# Variants of a minibinder against an NAD(P)-binding domain protein

The target is an NAD(P)-binding domain-containing protein from Alphaproteobacteria.

Target sequence: MRIIVIGGSGRTGILIVEKLVAAGHSVVATIRNPKHMAETVKRGAETIVLDLDKSPLSDFTTTMKGADAVVFAAGSAAGESSALDRIGTRRTVHAAENAGVRRYLSISAIGASTGLSIRSMDDEMKDYYKQKRAAAKFITGSSLDWTILEPGELTDGGGTGKVLLSQQAINEESVPREDVAAVTVALLEEPKSAGKVVQLTRGTQTIATALKAALS

Starting binder: MFEVTPQEAAEMTLEELLALGREQASAAEEGRVDVSNGNFREPVRIVIQALKARYEELDEEQKKYPKGSPEAKRLEEQMDAVDEVRERLDKI

Predicted structure:
């Protein structure tokens, strides 16, 4: 497949790019900062500098023309403005529709789509979840064959290859970014994941087994 | 009743286009039309394409103004209205 990875130089995005290329896909990574181009290019991706807020919407549409799927892996860290999650999601959803690309997978967070109570969170975390929730509404309101992956707290280090996947609410636990990337690739290659919100945390099942169980 | 050419849709104001799209959506939702009929589906497709073009124009225009300005807020409200109508039409 030809796959567009939005935010391909982020900590999770770069792993998704790497795994998609290793799986034999043609990958186009978008990056905001041209200083990060070497990292995506050396992993075998075509790389295009696009600003989620400032670049013309038509530039995203042009980039997506002829692609089979879009993966939205861009995001703000807690403590930064999260408005780019909402704005970037809205603009890339519209661009995918305009380009005729139906398959769209987004990396979100546990509880963002399901009304997780944020009342006791500080203002930064409240804003983070409000932006993820707004992004989810643009995705689920679209005509796309979308999937929303909601991982638990992301950690760095080697993947375990062992996860818990569920369409039902699960307790939030940590999950390595490596395993999030592997699950992202598996979901993207699984048509049954279209129209699904899937939560992800560390677990005891292989990704293949967990994915089959979650989508049955 | 819902007949429109691509040229007519492109010449409509945004308000006229939204009103037409809303009426198409209401007719489908209320069962007042056969949604499988090409004489209904083709005008719906024309309105959807015109709304896509107008959204792209609104998105580009919004960049000319500071975030939070009255102009940017008015454009965002128009883009919200396009999204509302698109969501309803896309279900048809």
């Amino acid at each position: 497949m030809r796959i567009i990875v939005i935010g391909g130089s982020g900590r999770t995005g770069i792993l998704i790019v790497e795994k998609l290329v290793a799986a034999g896909h043609s990958v186009v990574a978008t990056i905001r900062n041209p200083k990060h181009m070497a990292e995506t290019v050396k992993r075998g991706a075509e790389t295009i500098v696009l600003d989620l807020d400032k670049s013309p919407l038509s530039d995203f549409t042009t980039t997506m023309k002829g692609a089979d799927a879009v993966v939205f892996a861009a995001g703000s860290a807690a403590g930064e403005s999260s408005a780019l999650d909402r704005i970037g999601t809205r603009r890339t959803v519209h661009a995918a529709e305009n380009a005729g690309v139906r398959r769209y997978l987004s990396i979100s967070a546990i509880g963002a789509s399901t009304g997780l109570s944020i009342r006791s969170m500080d203002d930064e975390m409240k804003d983070y979840y409000k932006q993820k929730r707004a992004a989810a509404k643009f995705i689920t309101g679209s005509s796309l064959d979308w999937t929303i992956l909601e991982p638990g707290e992301l950690t760095d280090g080697g993947g375990t290859g062992k996860v818990l996947l569920s369409q039902q609410a699960i307790n939030e636990e940590s999950v390595p970014r490596e395993d999030v990337a592997a699950v992202t690739v598996a979901l993207l290659e699984e048509p049954k994941s279209a129209g699904k919100v899937v939560q992800l945390t560390r677990g005891t099942q292989t990704i293949a087994t967990a994915l089959k169980a979650a989508l049955s | 009743m819902f007949e429109v050419t691509p040229q007519e849709a492109a010449e409509m104001t945004l308000e006229e286009l939204l009103a037409l799209g809303r009426e198409q959506a209401s007719a489908a939702e209320e069962g007042r039309v056969d949604v499988s009929n090409g004489n209904f589906r083709e005008p719906v497709r024309i309105v959807i394409q015109a709304l896509k073009a107008r959204y792209e124009e609104l998105d580009e225009e919004q960049k000319k103004y500071p975030k939070g300005s009255p102009e940017a807020k008015r454009l965002e409200e128009q883009m919200d209205a396009v999204d509302e109508v698109r969501e309803r039409l896309d279900k048809i």

Every structure and binding outcome here is predicted by computation rather than measured.

1. Is the binder mutant D59->S predicted to improve on the starting design, our first incumbent? No, it's a large step backward. D59, on the binder's third helix, rests against target L57 and forms a salt bridge with target R91. With serine there, the binder cannot be placed reliably on the target. Serine is short and uncharged, so losing the pairing with arginine is a plausible cause. D59 stays.

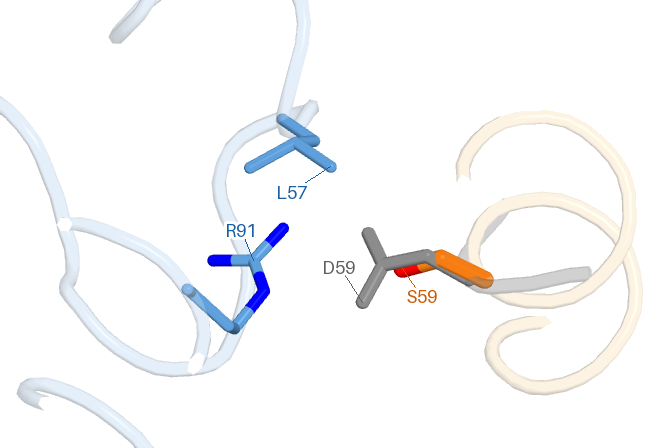
D59->S is laid onto the incumbent's pose near target L57 and R91, with the old side chain gray, the new one orange and target residues blue. Dashes in these pictures mark polar contacts in a single prediction; the text goes by what most predictions agree on, which may be fewer bonds.

2. If we swap in Y55->F, does the binder hold onto the target any differently? Yes, it is predicted to hold on better. Binder Y55 lies against target L57 and H94 and makes a hydrogen bond to target R90. Phenylalanine gives up that bond and packs against L57, R90 and H94. Elsewhere, binder D59 loses touch with target L57, and binder D90 with target S143. The ring seems to be the useful part, and the hydroxyl may cost more to bury than its bond repays. This mutant becomes the incumbent.

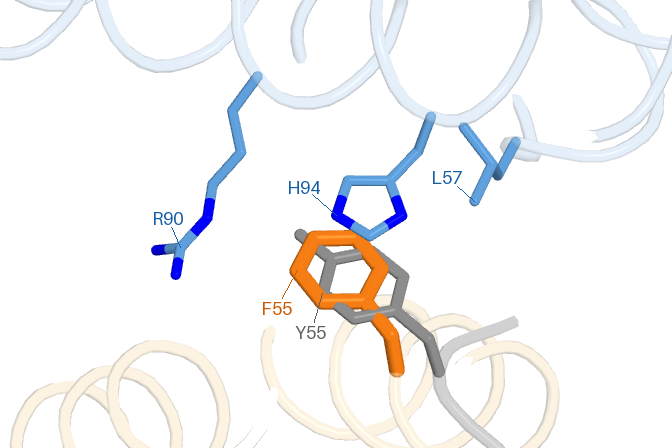
Y55->F is shown with target L57, R90 and H94.

3. Relative to the incumbent, would K63->L be expected to raise or lower binding? Neither; it would likely leave binding about the same. Binder K63 touches target K54 and hydrogen-bonds to the backbone of target K54 and S55, but its positive charge sits near target R91. Leucine keeps only the packing against K54. Perhaps relief from repulsion offsets the lost bonds. The incumbent keeps K63.

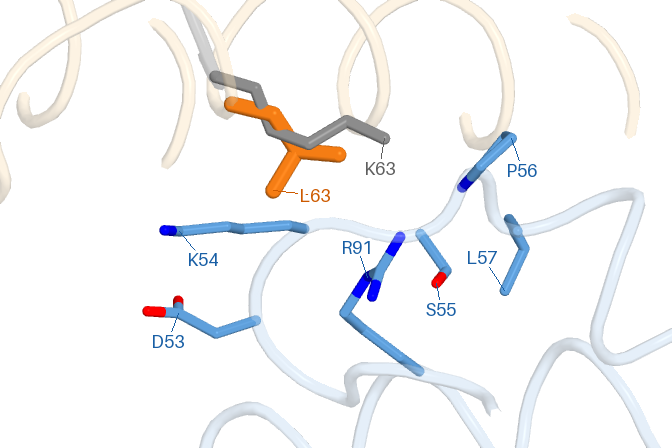
K63->L is shown with target K54, S55, R91 and their neighbors.

4. Is E87->Q an improvement in predicted binding? No, it's on par. Binder E87, on the fourth helix, sits against target G141, and glutamine does likewise. The side chains have nearly the same shape, and glycine offers no charge to pair with, so the negative charge appears dispensable. The mutation is not carried forward.

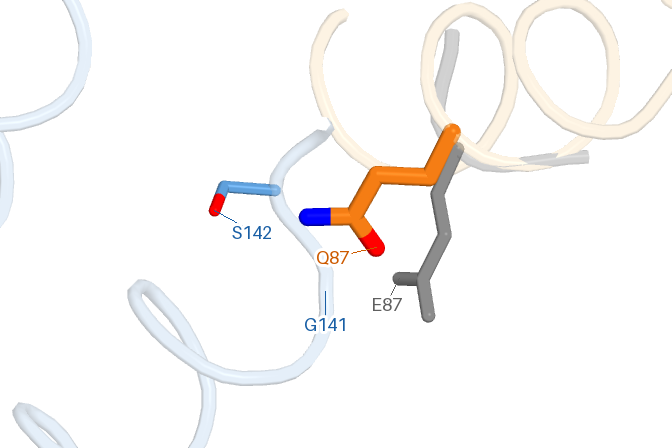
E87->Q is shown with target G141 and S142.

5. Does F55->N + D80->Y change the binder's modelled hold? Yes, it weakens it greatly. In the incumbent, F55 covers target L57, R90 and H94, while D80 forms a salt bridge with target R90. The mutant yields no trustworthy bound arrangement. It trades an aromatic ring for a small amide and an acid for a bulky neutral ring; either could hurt, and this mutant alone cannot separate them. Both are dropped.

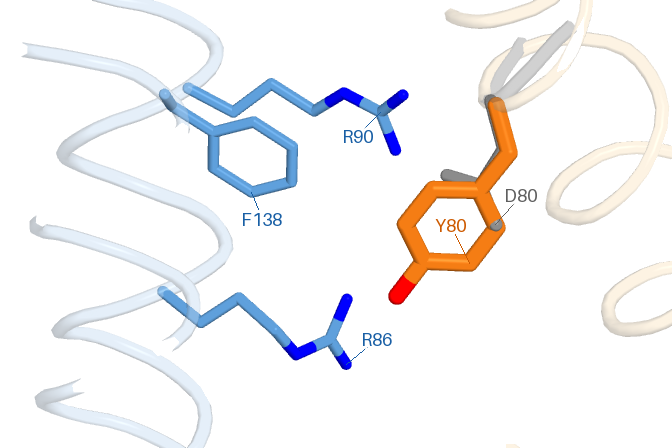
D80->Y is laid onto the incumbent's pose near target R86, R90 and F138.

6. Would D80->W be expected to raise or lower binding? Lower it, most likely, and by a lot. Tryptophan cannot replace the salt bridge from binder D80 to target R90, and the model again finds no dependable fit. Since F55 is untouched, a change at binder position 80 is enough to do the damage, whether through lost charge, added bulk or both. D80 stays.

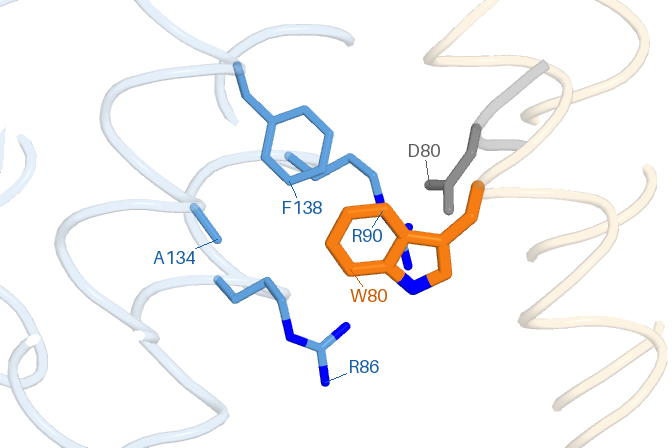
D80->W is shown with target R86, R90, A134 and F138.

7. Is D59->W predicted to bind better than the incumbent? No, it's far worse. Binder D59 both touches target R91 and pairs with its charge, whereas the tryptophan mutant has no convincing docked position. A small replacement and a large one have now fared alike, which points to the negative charge they both lack. D59 is retained.

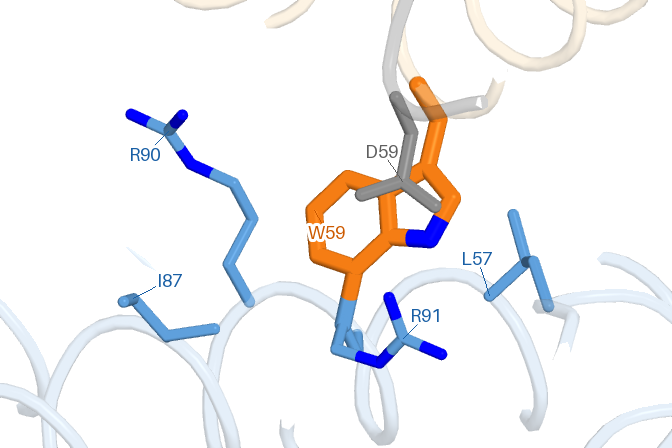
D59->W is shown with target L57, I87, R90 and R91.

8. If we put R86->K into the binder, does it hold on any differently? Yes, its predicted hold improves. In the incumbent, binder R86 only grazes target E97, G141 and S142. Lysine forms a salt bridge with E97, although binder K63 loses its hydrogen bond to the backbone of target K54. Arginine made that bridge in the starting design, so it can reach, but the more compact lysine may settle there more readily. K86 joins F55 in the new incumbent.

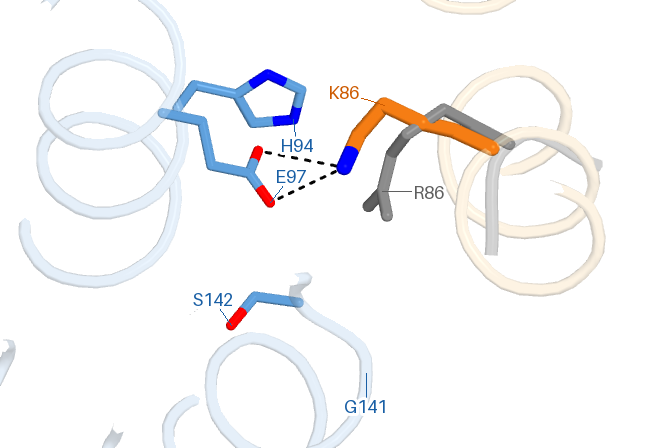
Binder R86->K is shown with target H94, E97, G141 and S142.

9. Should we expect D80->Y alone to raise or lower binding? Lower it, most likely, and sharply. The binder acid that paired with target R90 is gone, and no reliable complex emerges. This mutation therefore needs no accompanying F55->N to cause harm. Tyrosine and tryptophan both suggest that a large neutral ring is a poor substitute for aspartate here. The incumbent stands.

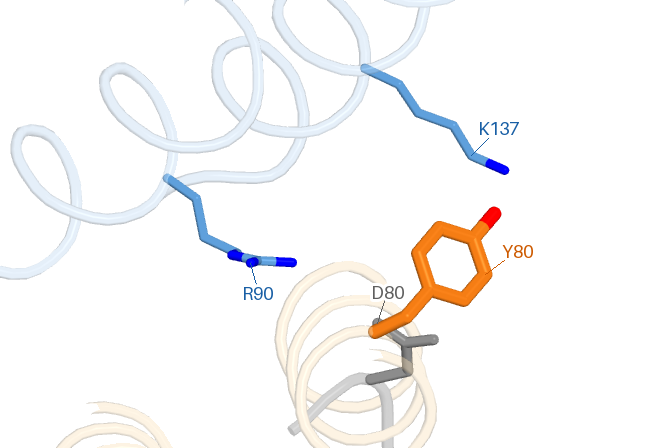
D80->Y is shown with target R90 and K137.

10. Is F55->V + E87->R a predicted improvement? No, it's a long step backward. Binder F55 spans target L57, R90 and H94, but valine reaches only H94. Binder R87 keeps the contact E87 had with target G141 and adds a hydrogen bond to its backbone. Elsewhere, binder E56 leaves target L57, binder M79 trades its backbone hydrogen bond to target R90 for packing, and binder K63 regains its bond to the backbone of target K54. Lost aromatic coverage is a reasonable suspect, though neither mutation is tested alone. Neither is kept.

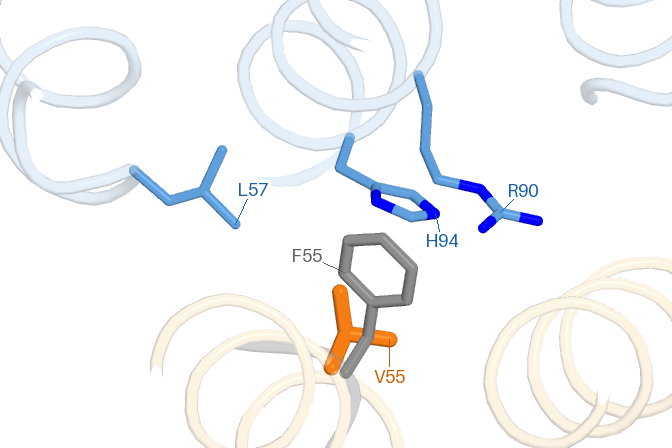
F55->V is shown with target L57, R90 and H94.

11. With F55->Y, does the binder grip the target any differently? Yes, it is predicted to lose much of its hold. Tyrosine touches target L57, R90 and H94 just as phenylalanine does, and restores the hydrogen bond to R90, so the contacts do not explain the drop. The direction does agree with the second mutant: an added hydrogen bond need not be a net gain, since polar groups must shed water to form it. F55 stays.

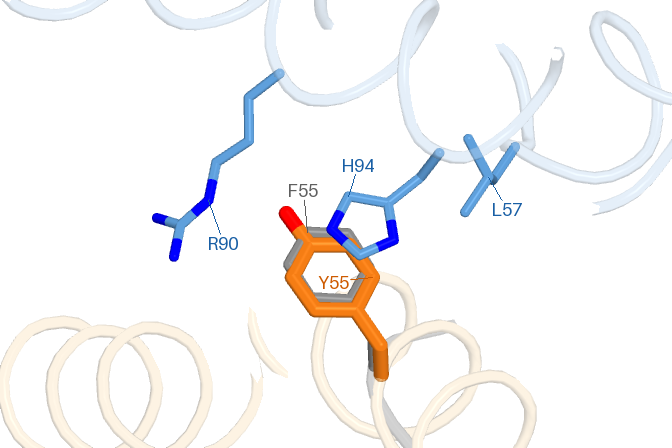
F55->Y is shown with target L57, R90 and H94.

12. Relative to the incumbent, would E87->H + D90->H be expected to raise or lower binding? Raise it, most likely. Where binder E87 touched only target G141, H87 also reaches target F138. Binder D90 sat near the like charge of target E97, whereas H90 rests on the target's loop residues S142 and S143. Binder D83 gains contact with F138 too. Histidine is mostly neutral and offers a flat ring, so reduced repulsion and broader packing could both contribute. Both mutations enter the incumbent.

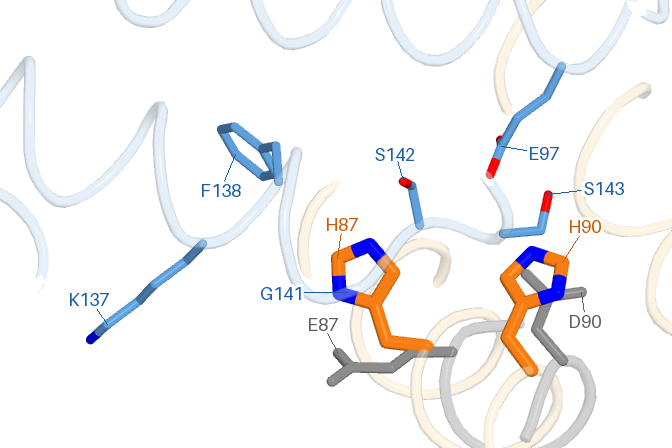
E87->H + D90->H is shown with target E97, F138, G141, S142 and S143.

13. Does H87->S improve on that incumbent in the model? No, it's about level. Serine keeps the contact with target G141 and loses the one with target F138, while binder K52 comes to touch target E97. The ring at position 87 thus seems optional. Together with E87->Q, this hints that D90->H mattered more in the preceding pair, though it does not prove it. H87 remains.

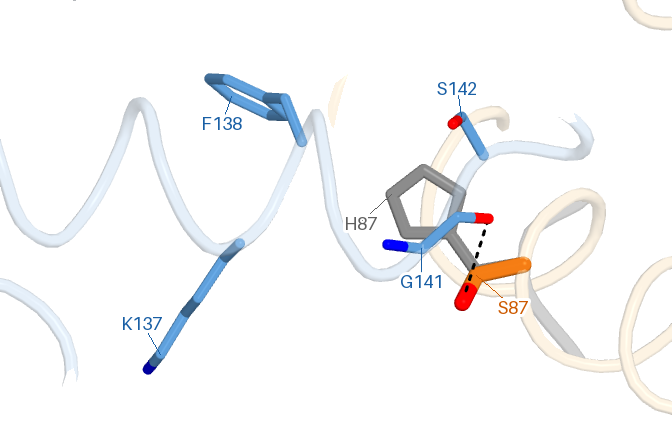
H87->S is shown with target K137, F138, G141 and S142.

14. If we swap in D83->E, does the hold change? Yes, it is predicted to be far weaker. Binder D83 forms a salt bridge with target R90, hydrogen-bonds to target H94 and touches target F138. Glutamate loses all of this and lands near the negative charge of target E97. Binder M79 also loses its backbone bond to target R90, and binder H87 and H90 slip off target F138 and S142, respectively. New hydrogen bonds from binder E56 to target H94 and N98, and contact between binder D59 and target L57, evidently do not compensate. The charge is unchanged, so the extra methylene probably misplaces the acid. D83 stays.

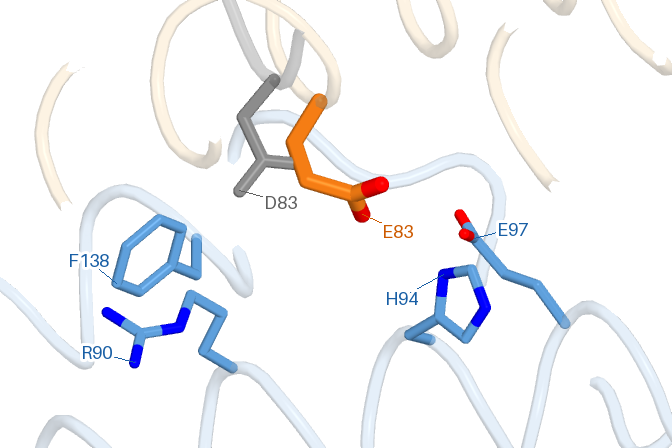
D83->E is shown with target R90, H94, E97 and F138.

15. Would K67->E + H90->S be expected to raise or lower binding? Lower it, most likely, by a wide margin. K67, in a binder loop, forms a salt bridge with target D53; glutamate pairs with target R86 instead. Binder H90 lies against target S142 and S143, while serine only brushes S143. Binder D83 and H87 both lose target F138, although binder K63 and H87 gain hydrogen bonds to the backbone of target K54 and G141, respectively. The switched charge partner, the thinner packing or both may be responsible. Neither mutation is kept.

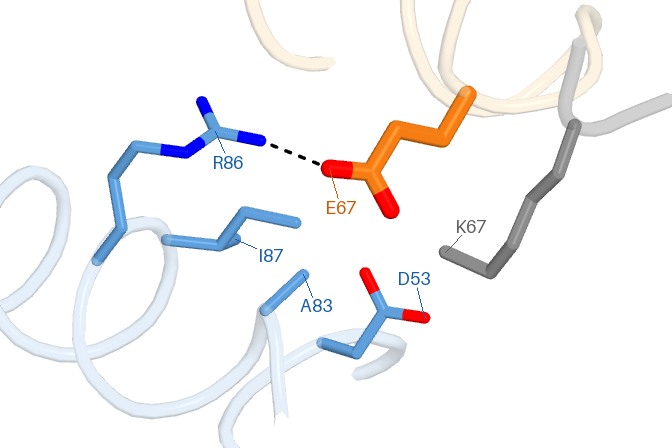
K67->E is shown with target D53, A83, R86 and I87.

The best design overall is the twelfth mutant, which carries Y55->F + R86->K + E87->H + D90->H. It is predicted to bind far better than the start, with a confidently modelled interface.

Final binder: MFEVTPQEAAEMTLEELLALGREQASAAEEGRVDVSNGNFREPVRIVIQALKARFEELDEEQKKYPKGSPEAKRLEEQMDAVDEVKHRLHKI

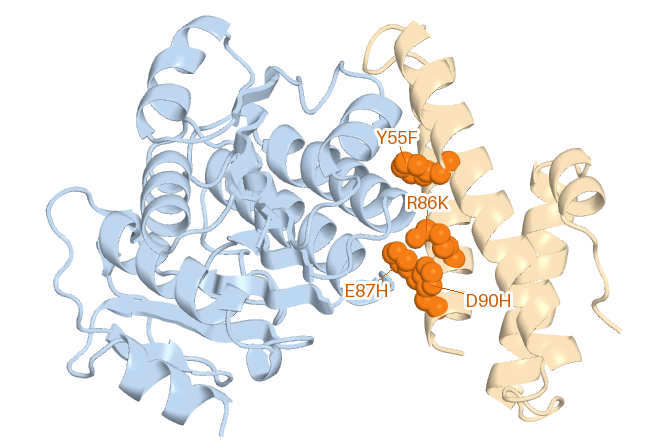
The final complex is shown with the target pale blue, the binder pale orange and the side chains that differ from the start as orange spheres.

What, then, does this target want from a binder? The predictions favor acids facing its arginines: binder D59 at target R91, and binder D80 and D83 at target R90, with the short reach of aspartate preferred at position 83. Binder E76 also pairs with target R86 and R90, though it is never varied. Beside these charges, the predictions favor phenylalanine at binder position 55, spread across target L57, R90 and H94.

Near target E97, they favor lysine at binder position 86 and, less certainly, histidine in place of an acid at position 90. Binder K67 complements target D53, but its contribution is not isolated. Binder position 63 tolerates leucine, and position 87 accepts several polar side chains.

What should we avoid? The predictions disfavor removing the binder's acid at 59, putting large rings at 80, lengthening the acid at 83 and adding a hydroxyl to the ring at 55. Smaller side chains at 55 also look unfavorable, although they appear only alongside other mutations.